The target is intracellular sulfur oxidation protein.

Target sequence: MSTLLLITSAPTSIHAWHALGLAQALKSKNEDFRVFFYQDGVQVANDFQWVPDDQRNLTHEWQKLSIRLPVCVSAALARGITDAENASRHQLSHHNLANNFELVGLGELADAVQSASRLLQF

Starting nanobody sequence: EVQLVESGGGVVQPGGSLRLSCAASGFTSNPLIMYWYRQAAGIERELIASIFEDGFAKYVDSVKGRFTISRDNSENTMYLQMNSLRAEDTGLYYCAANDLGGLVDLTTGGGFYWGQGTLVTVSS

All structures and outcomes here are computed predictions, not laboratory measurements.

The first trial mutates binder phenylalanine 52 to leucine (numbering sequentially along each chain), and the modelled interface improves. In the CDR2 loop, Phe52 rests against target Leu106, Leu109 and Ala110; leucine keeps only the leucine contacts. Binder Ile33 also reaches target Val113, while binder Asp54 trades a hydrogen bond to target Tyr38 for contact with target Leu106. The smaller hydrophobic side chain may let its neighbours settle against this helix. This becomes the current lead.

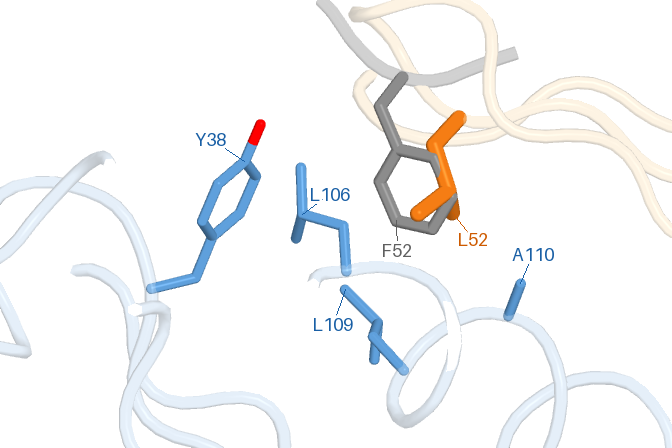
Phenylalanine 52 to leucine, with the old side chain gray, the new one orange, and target Tyr38, Leu106, Leu109 and Ala110 blue. The close-ups each come from a single predicted structure, whose polar contacts are dashed; some don't hold up in repeat predictions, and the text doesn't count them.

Trial 2 changes binder tyrosine 35 to histidine, leucine 52 to asparagine and aspartate 105 to glutamate, and predicted affinity decreases sharply. Tyr35 and Leu52 cover target Val113, Leu106 and Leu109 in the current lead, whereas Asp105 is peripheral. The variant cannot be placed reliably. Putting polar groups against a hydrophobic patch is a plausible cause, but no mutation is tested separately.

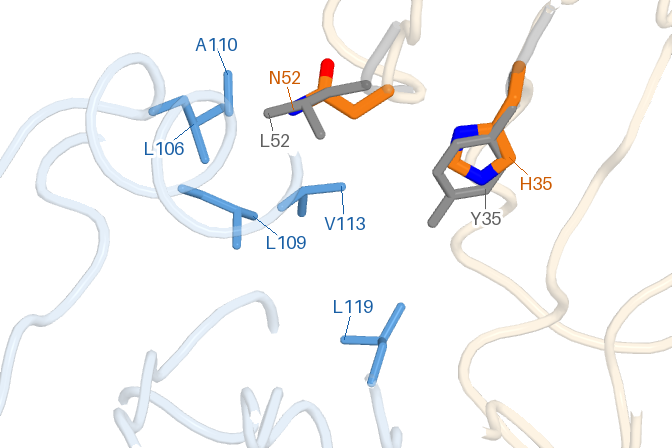
Leucine 52 to asparagine and tyrosine 35 to histidine, overlaid on the earlier pose near target Leu106, Leu109 and Val113.

With binder lysine 58 mutated to leucine, the design is predicted to bind much more weakly. Lys58 lies against target Ala110, Asp111 and Gln114 and forms a salt bridge with Asp111. Leucine cannot supply that charge pair, and no dependable binding arrangement emerges.

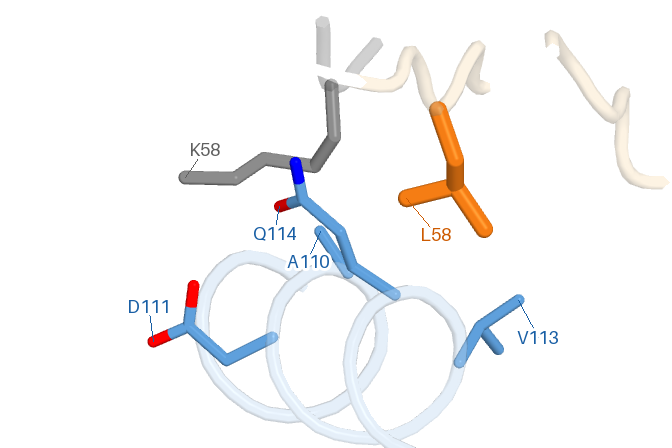
Lysine 58 to leucine, beside target Ala110, Asp111, Val113 and Gln114.

Mutating the same lysine 58 to valine is also expected to hurt badly, again leaving the binder's placement uncertain. Since both uncharged replacements fare poorly, the positive charge reaching target Asp111 probably matters. The current lead keeps Lys58.

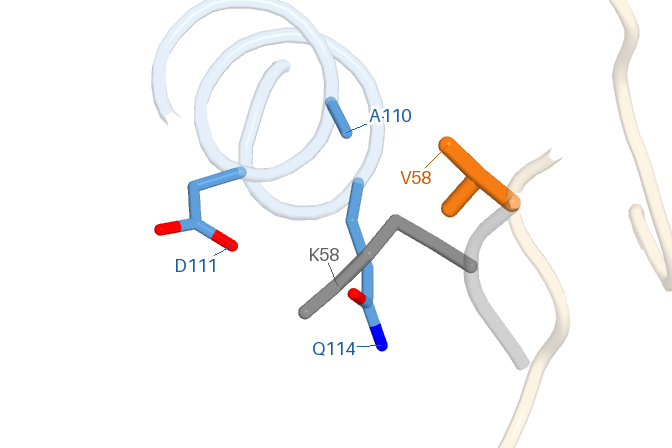
Lysine 58 to valine, beside target Ala110, Asp111 and Gln114.

Trial 5 changes binder valine 104 to threonine in CDR3, and the modelled interface deteriorates severely. Val104 hydrogen-bonds, backbone to backbone, with Leu119 on a target strand. Threonine has a similar shape and could in principle keep that bond, so its hydroxyl may be unwelcome beside the leucine. Without a trustworthy pose, this remains a guess.

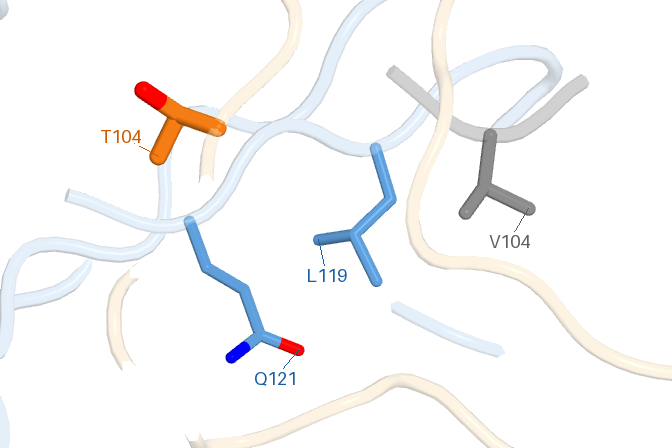
Valine 104 to threonine, overlaid on the earlier pose near target Leu119 and Gln121.

When binder asparagine 98 is mutated to phenylalanine, predicted affinity decreases steeply. Asn98, in CDR3, hydrogen-bonds to target Gln121. A phenyl ring cannot replace that bond and may crowd the site, though the variant's pose is too uncertain to show this.

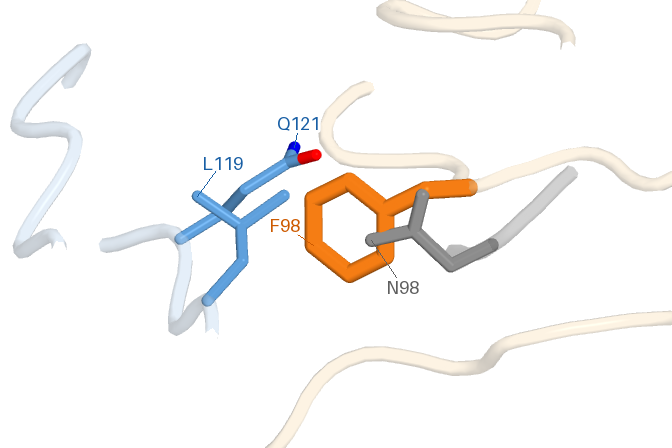
Asparagine 98 to phenylalanine, overlaid on the earlier pose near target Leu119 and Gln121.

Trial 7, binder leucine 32 to threonine in CDR1, is predicted to bind more tightly. Leu32 contacts only target Tyr38. Threonine touches target Tyr38 and Gln39 and hydrogen-bonds to Gln39 and Gln121, suggesting that a small hydroxyl-bearing residue suits these amides. Nearby, binder Ile33 meets target Leu6, and binder Asp54 regains hydrogen bonding to Tyr38. Thr32 joins the current lead.

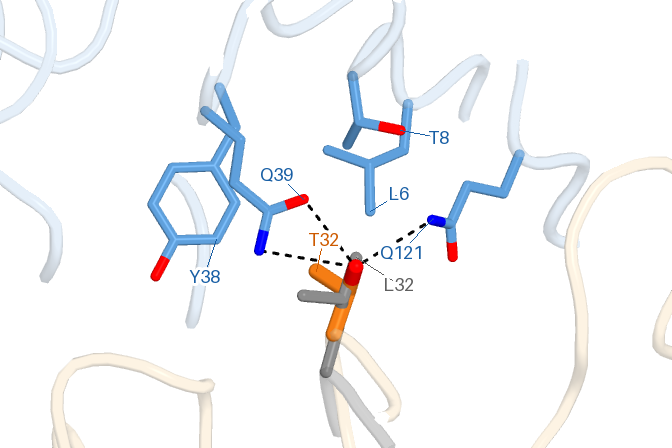
Leucine 32 to threonine, among target Leu6, Thr8, Tyr38, Gln39 and Gln121.

Changing binder phenylalanine 56 to tyrosine in CDR2 is expected to help. Either ring lies across target Leu106, Gly107 and Ala110, where the small glycine and alanine leave room for a flat side chain. The unchanged contacts do not explain the gain. Tyr56 is carried forward.

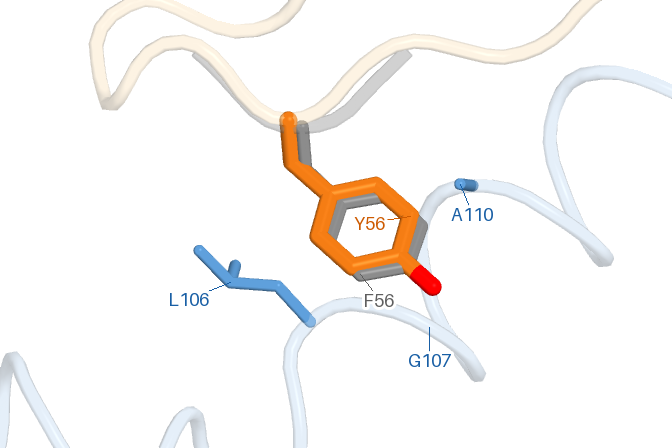
Phenylalanine 56 to tyrosine, against target Leu106, Gly107 and Ala110.

Trial 9 pairs binder valine 104 to tyrosine with threonine 107 to arginine, and predicted affinity increases. Tyr104 keeps the backbone bond to target Leu119 and adds packing against it, while Arg107 leans on target Ser117, which threonine only grazes. Binder Gly102 gains a backbone bond to target Gln121, so CDR3 may pair more fully with the strand. Both mutations enter the current lead, their shares unresolved by this trial.

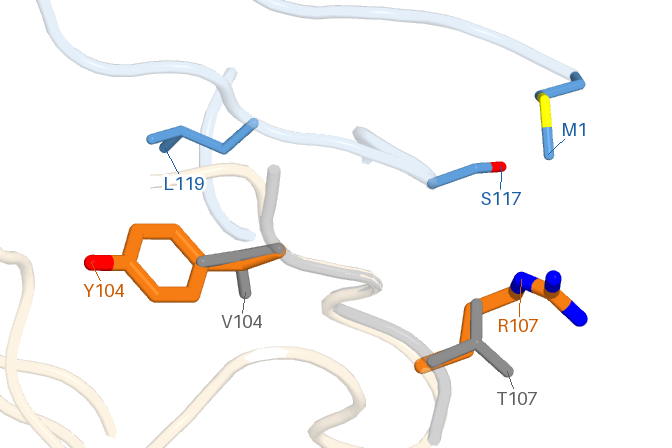
Valine 104 to tyrosine and threonine 107 to arginine, near target Met1, Ser117 and Leu119.

Returning binder threonine 32 to leucine makes the modelled interface deteriorate greatly. Leucine touches target Tyr38, Gln39 and Gln121 but cannot hydrogen-bond to the glutamines, and binder Ile33 and Asp54 lose contacts too. Simply filling this space appears insufficient, so Thr32 stays.

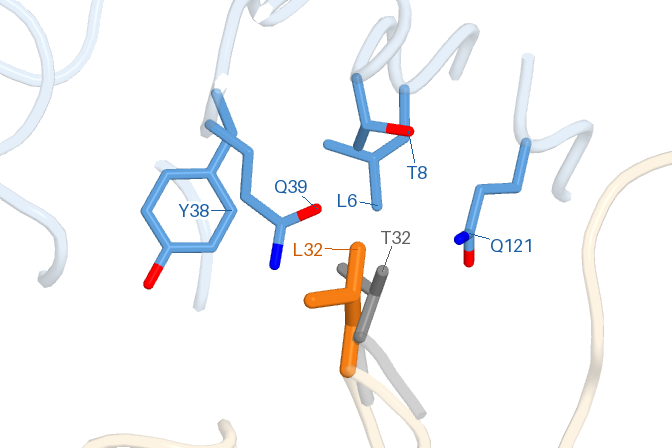
Threonine 32 to leucine, among target Leu6, Thr8, Tyr38, Gln39 and Gln121.

Trial 11, binder asparagine 98 to glycine, is predicted to bind far more weakly. In the current lead Asn98 only brushes target Leu6, Leu119 and Gln121, and glycine makes no consistent contact. So small a change hardly explains the result; glycine may leave a cavity or make CDR3 too flexible.

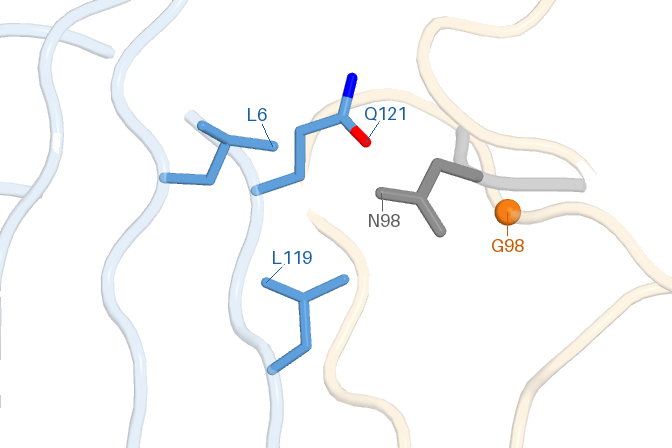
Asparagine 98 to glycine, near target Leu6, Leu119 and Gln121.

Mutating binder leucine 103 to valine leaves predicted affinity essentially unchanged. Both hydrophobic side chains sit against target Leu120, and the shorter seems adequate, although binder Tyr104 loses its packing and binder Asp54 a backbone hydrogen bond. The current lead retains Leu103.

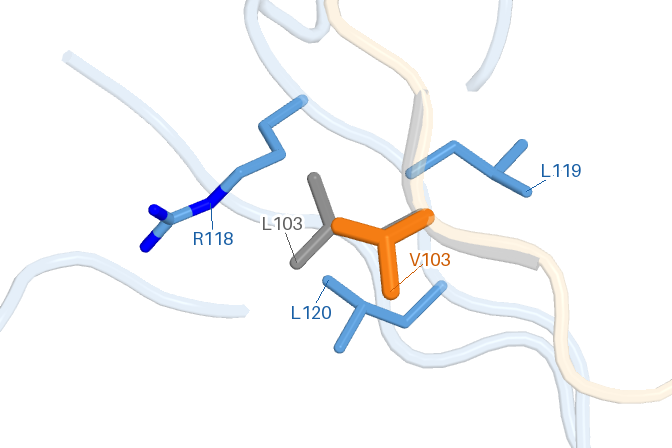
Leucine 103 to valine, beside target Arg118, Leu119 and Leu120.

Trial 13 combines binder glutamate 53 to tyrosine, glycine 102 to tyrosine and leucine 106 to histidine, and is expected to hurt considerably. The tyrosines make only glancing contact, giving up the hydrogen bonds from Glu53 to target Gln39 and from Gly102 to target Gln121. His106 bonds to the backbone of target Val113 but loses leucine's packing against Val113, Ala116 and Leu119. Any of these losses could contribute.

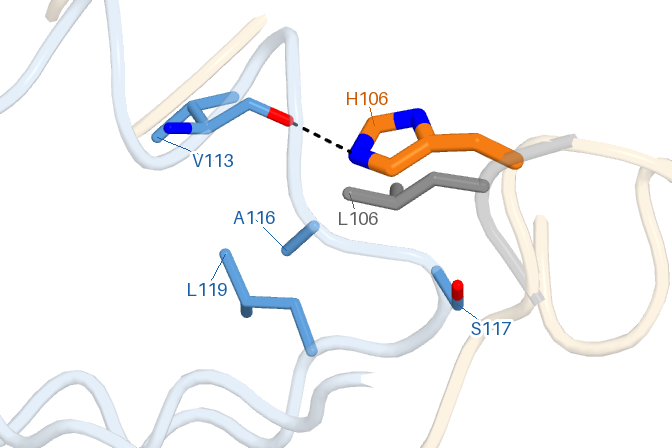
Binder leucine 106 to histidine, among target Val113, Ala116, Ser117 and Leu119.

With binder serine 50 mutated to arginine in CDR2, the modelled interface deteriorates markedly. Serine scarcely reaches target Val113, whereas arginine presses against Val113 and Gln114. However, binder Tyr59 loses its backbone hydrogen bond to Gln114, and binder Ile33 and Lys58 lose some packing. The long side chain seems to gain contact by displacing its neighbours.

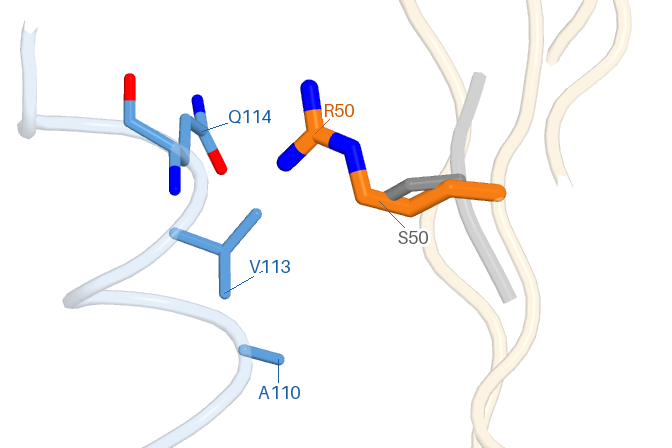
Serine 50 to arginine, facing target Ala110, Val113 and Gln114.

Trial 15 changes binder threonine 32 to leucine, aspartate 54 to glutamate and tyrosine 104 to valine; predicted affinity decreases strongly. Leu32 again forfeits the bonds to target Gln39 and Gln121. Glu54 keeps a hydrogen bond to target Tyr38 but loses the backbone one, and Val104 holds target Leu119 only through its backbone. Leu32 is costly alone, so the other mutations' effects remain unclear.

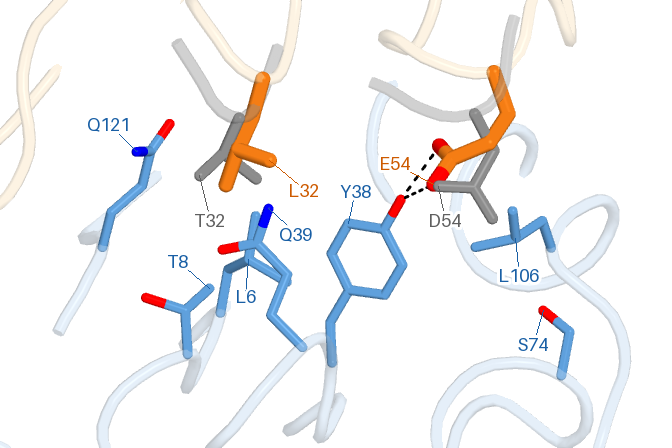
Threonine 32 to leucine and aspartate 54 to glutamate, near target Thr8, Tyr38, Gln39, Leu106 and Gln121.

Mutating binder threonine 32 to histidine gives a design predicted to bind much more weakly. Histidine contacts target Thr8, Tyr38 and Gln39 but makes none of threonine's hydrogen bonds, and backbone bonds involving binder Asp54 and Gly102 disappear. Polarity apparently needs to come with suitable size and geometry here.

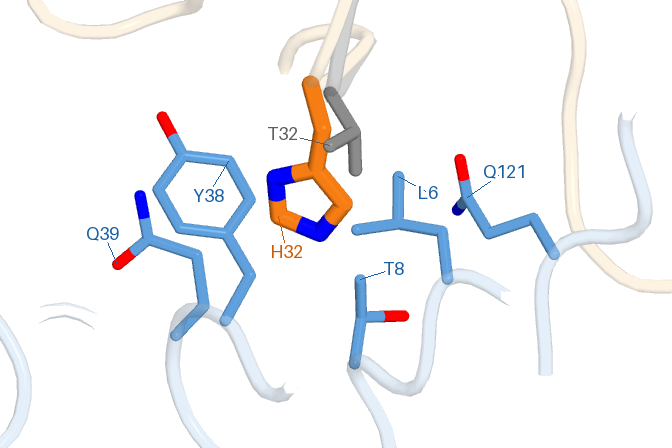
Threonine 32 to histidine, among target Leu6, Thr8, Tyr38, Gln39 and Gln121.

Trial 17 returns binder arginine 107 to threonine, and the modelled interface is about as good as before. Contact with target Ser117 fades at little cost, suggesting that Tyr104 supplies most of the gain in trial 9. The current lead keeps Arg107.

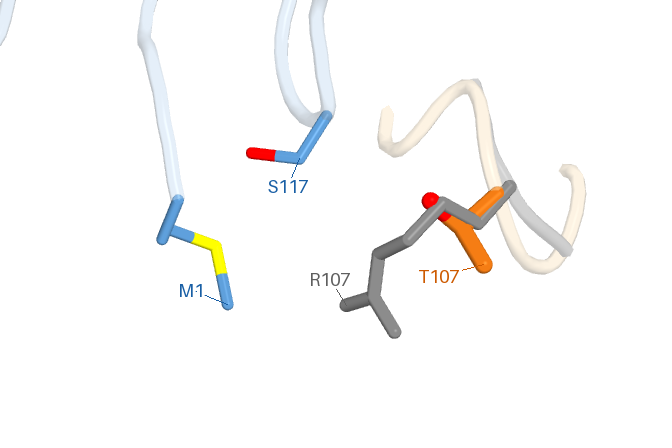
Arginine 107 to threonine, near target Met1 and Ser117.

Trial 18 combines binder glutamate 53 to isoleucine, glycine 102 to valine and tyrosine 104 to valine, and predicted affinity increases. Ile53 exchanges a hydrogen bond to target Gln39 for packing against target Tyr38. Val102 loses the backbone bond to target Gln121 and only skims the strand, while Val104 keeps both backbone bonding and packing with target Leu119. Added hydrophobic contact and valine's preference for extended backbones may outweigh the losses, but no single mutation can be credited. All three are kept.

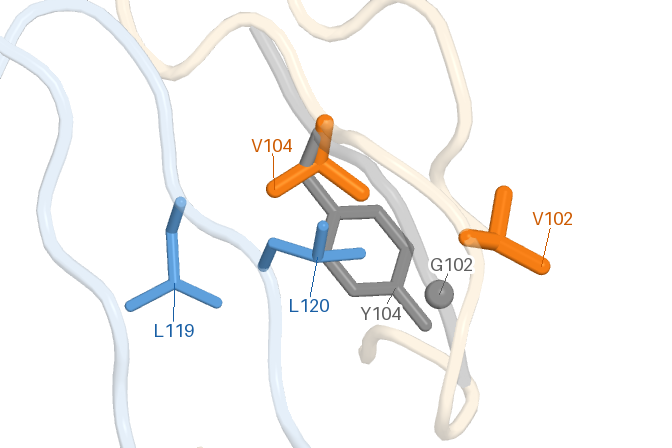
Tyrosine 104 to valine and glycine 102 to valine, along target Leu119 and Leu120.

This variant is the best of the series, with a confidently modelled interface, and is predicted to bind far more tightly than the start. It differs from the starting nanobody by Thr32, Leu52, Ile53, Tyr56, Val102 and Arg107.

Final sequence: EVQLVESGGGVVQPGGSLRLSCAASGFTSNPTIMYWYRQAAGIERELIASILIDGYAKYVDSVKGRFTISRDNSENTMYLQMNSLRAEDTGLYYCAANDLGVLVDLRTGGGFYWGQGTLVTVSS

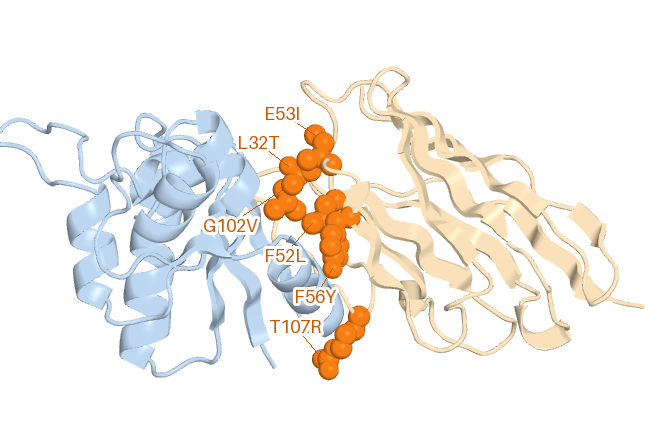
The final complex, with the target pale blue, the binder pale orange and side chains that differ from the start as orange spheres.

The predictions favor a binder that covers the target's helix from Leu106 to Gln114 and pairs with its strand around Leu119. Against the helix, they favor a compact hydrophobic residue at binder position 52, tyrosine at 56, and lysine at 58 opposite target Asp111, with binder Ile33 and Tyr35 covering target Val113. Binder position 32 does best with a small threonine that bonds to target Gln39 and Gln121, while binder Ile53 and Asp54 engage target Tyr38.

Along the strand, the favored design uses the backbones of binder Gly101, Val104 and Leu106 for hydrogen bonds, with hydrophobic side chains at 100, 103 and 106. Position 104 accepts valine or tyrosine depending on the accompanying mutations, 98 prefers asparagine, and 103 and 107 tolerate the smaller residues tried. The predictions argue against removing the charge at 58, placing leucine or histidine at 32, arginine at 50, phenylalanine or glycine at 98, or threonine at 104. Less certainly, since those mutations come in combinations, they also disfavor more polar residues at binder positions 35, 52 and 106.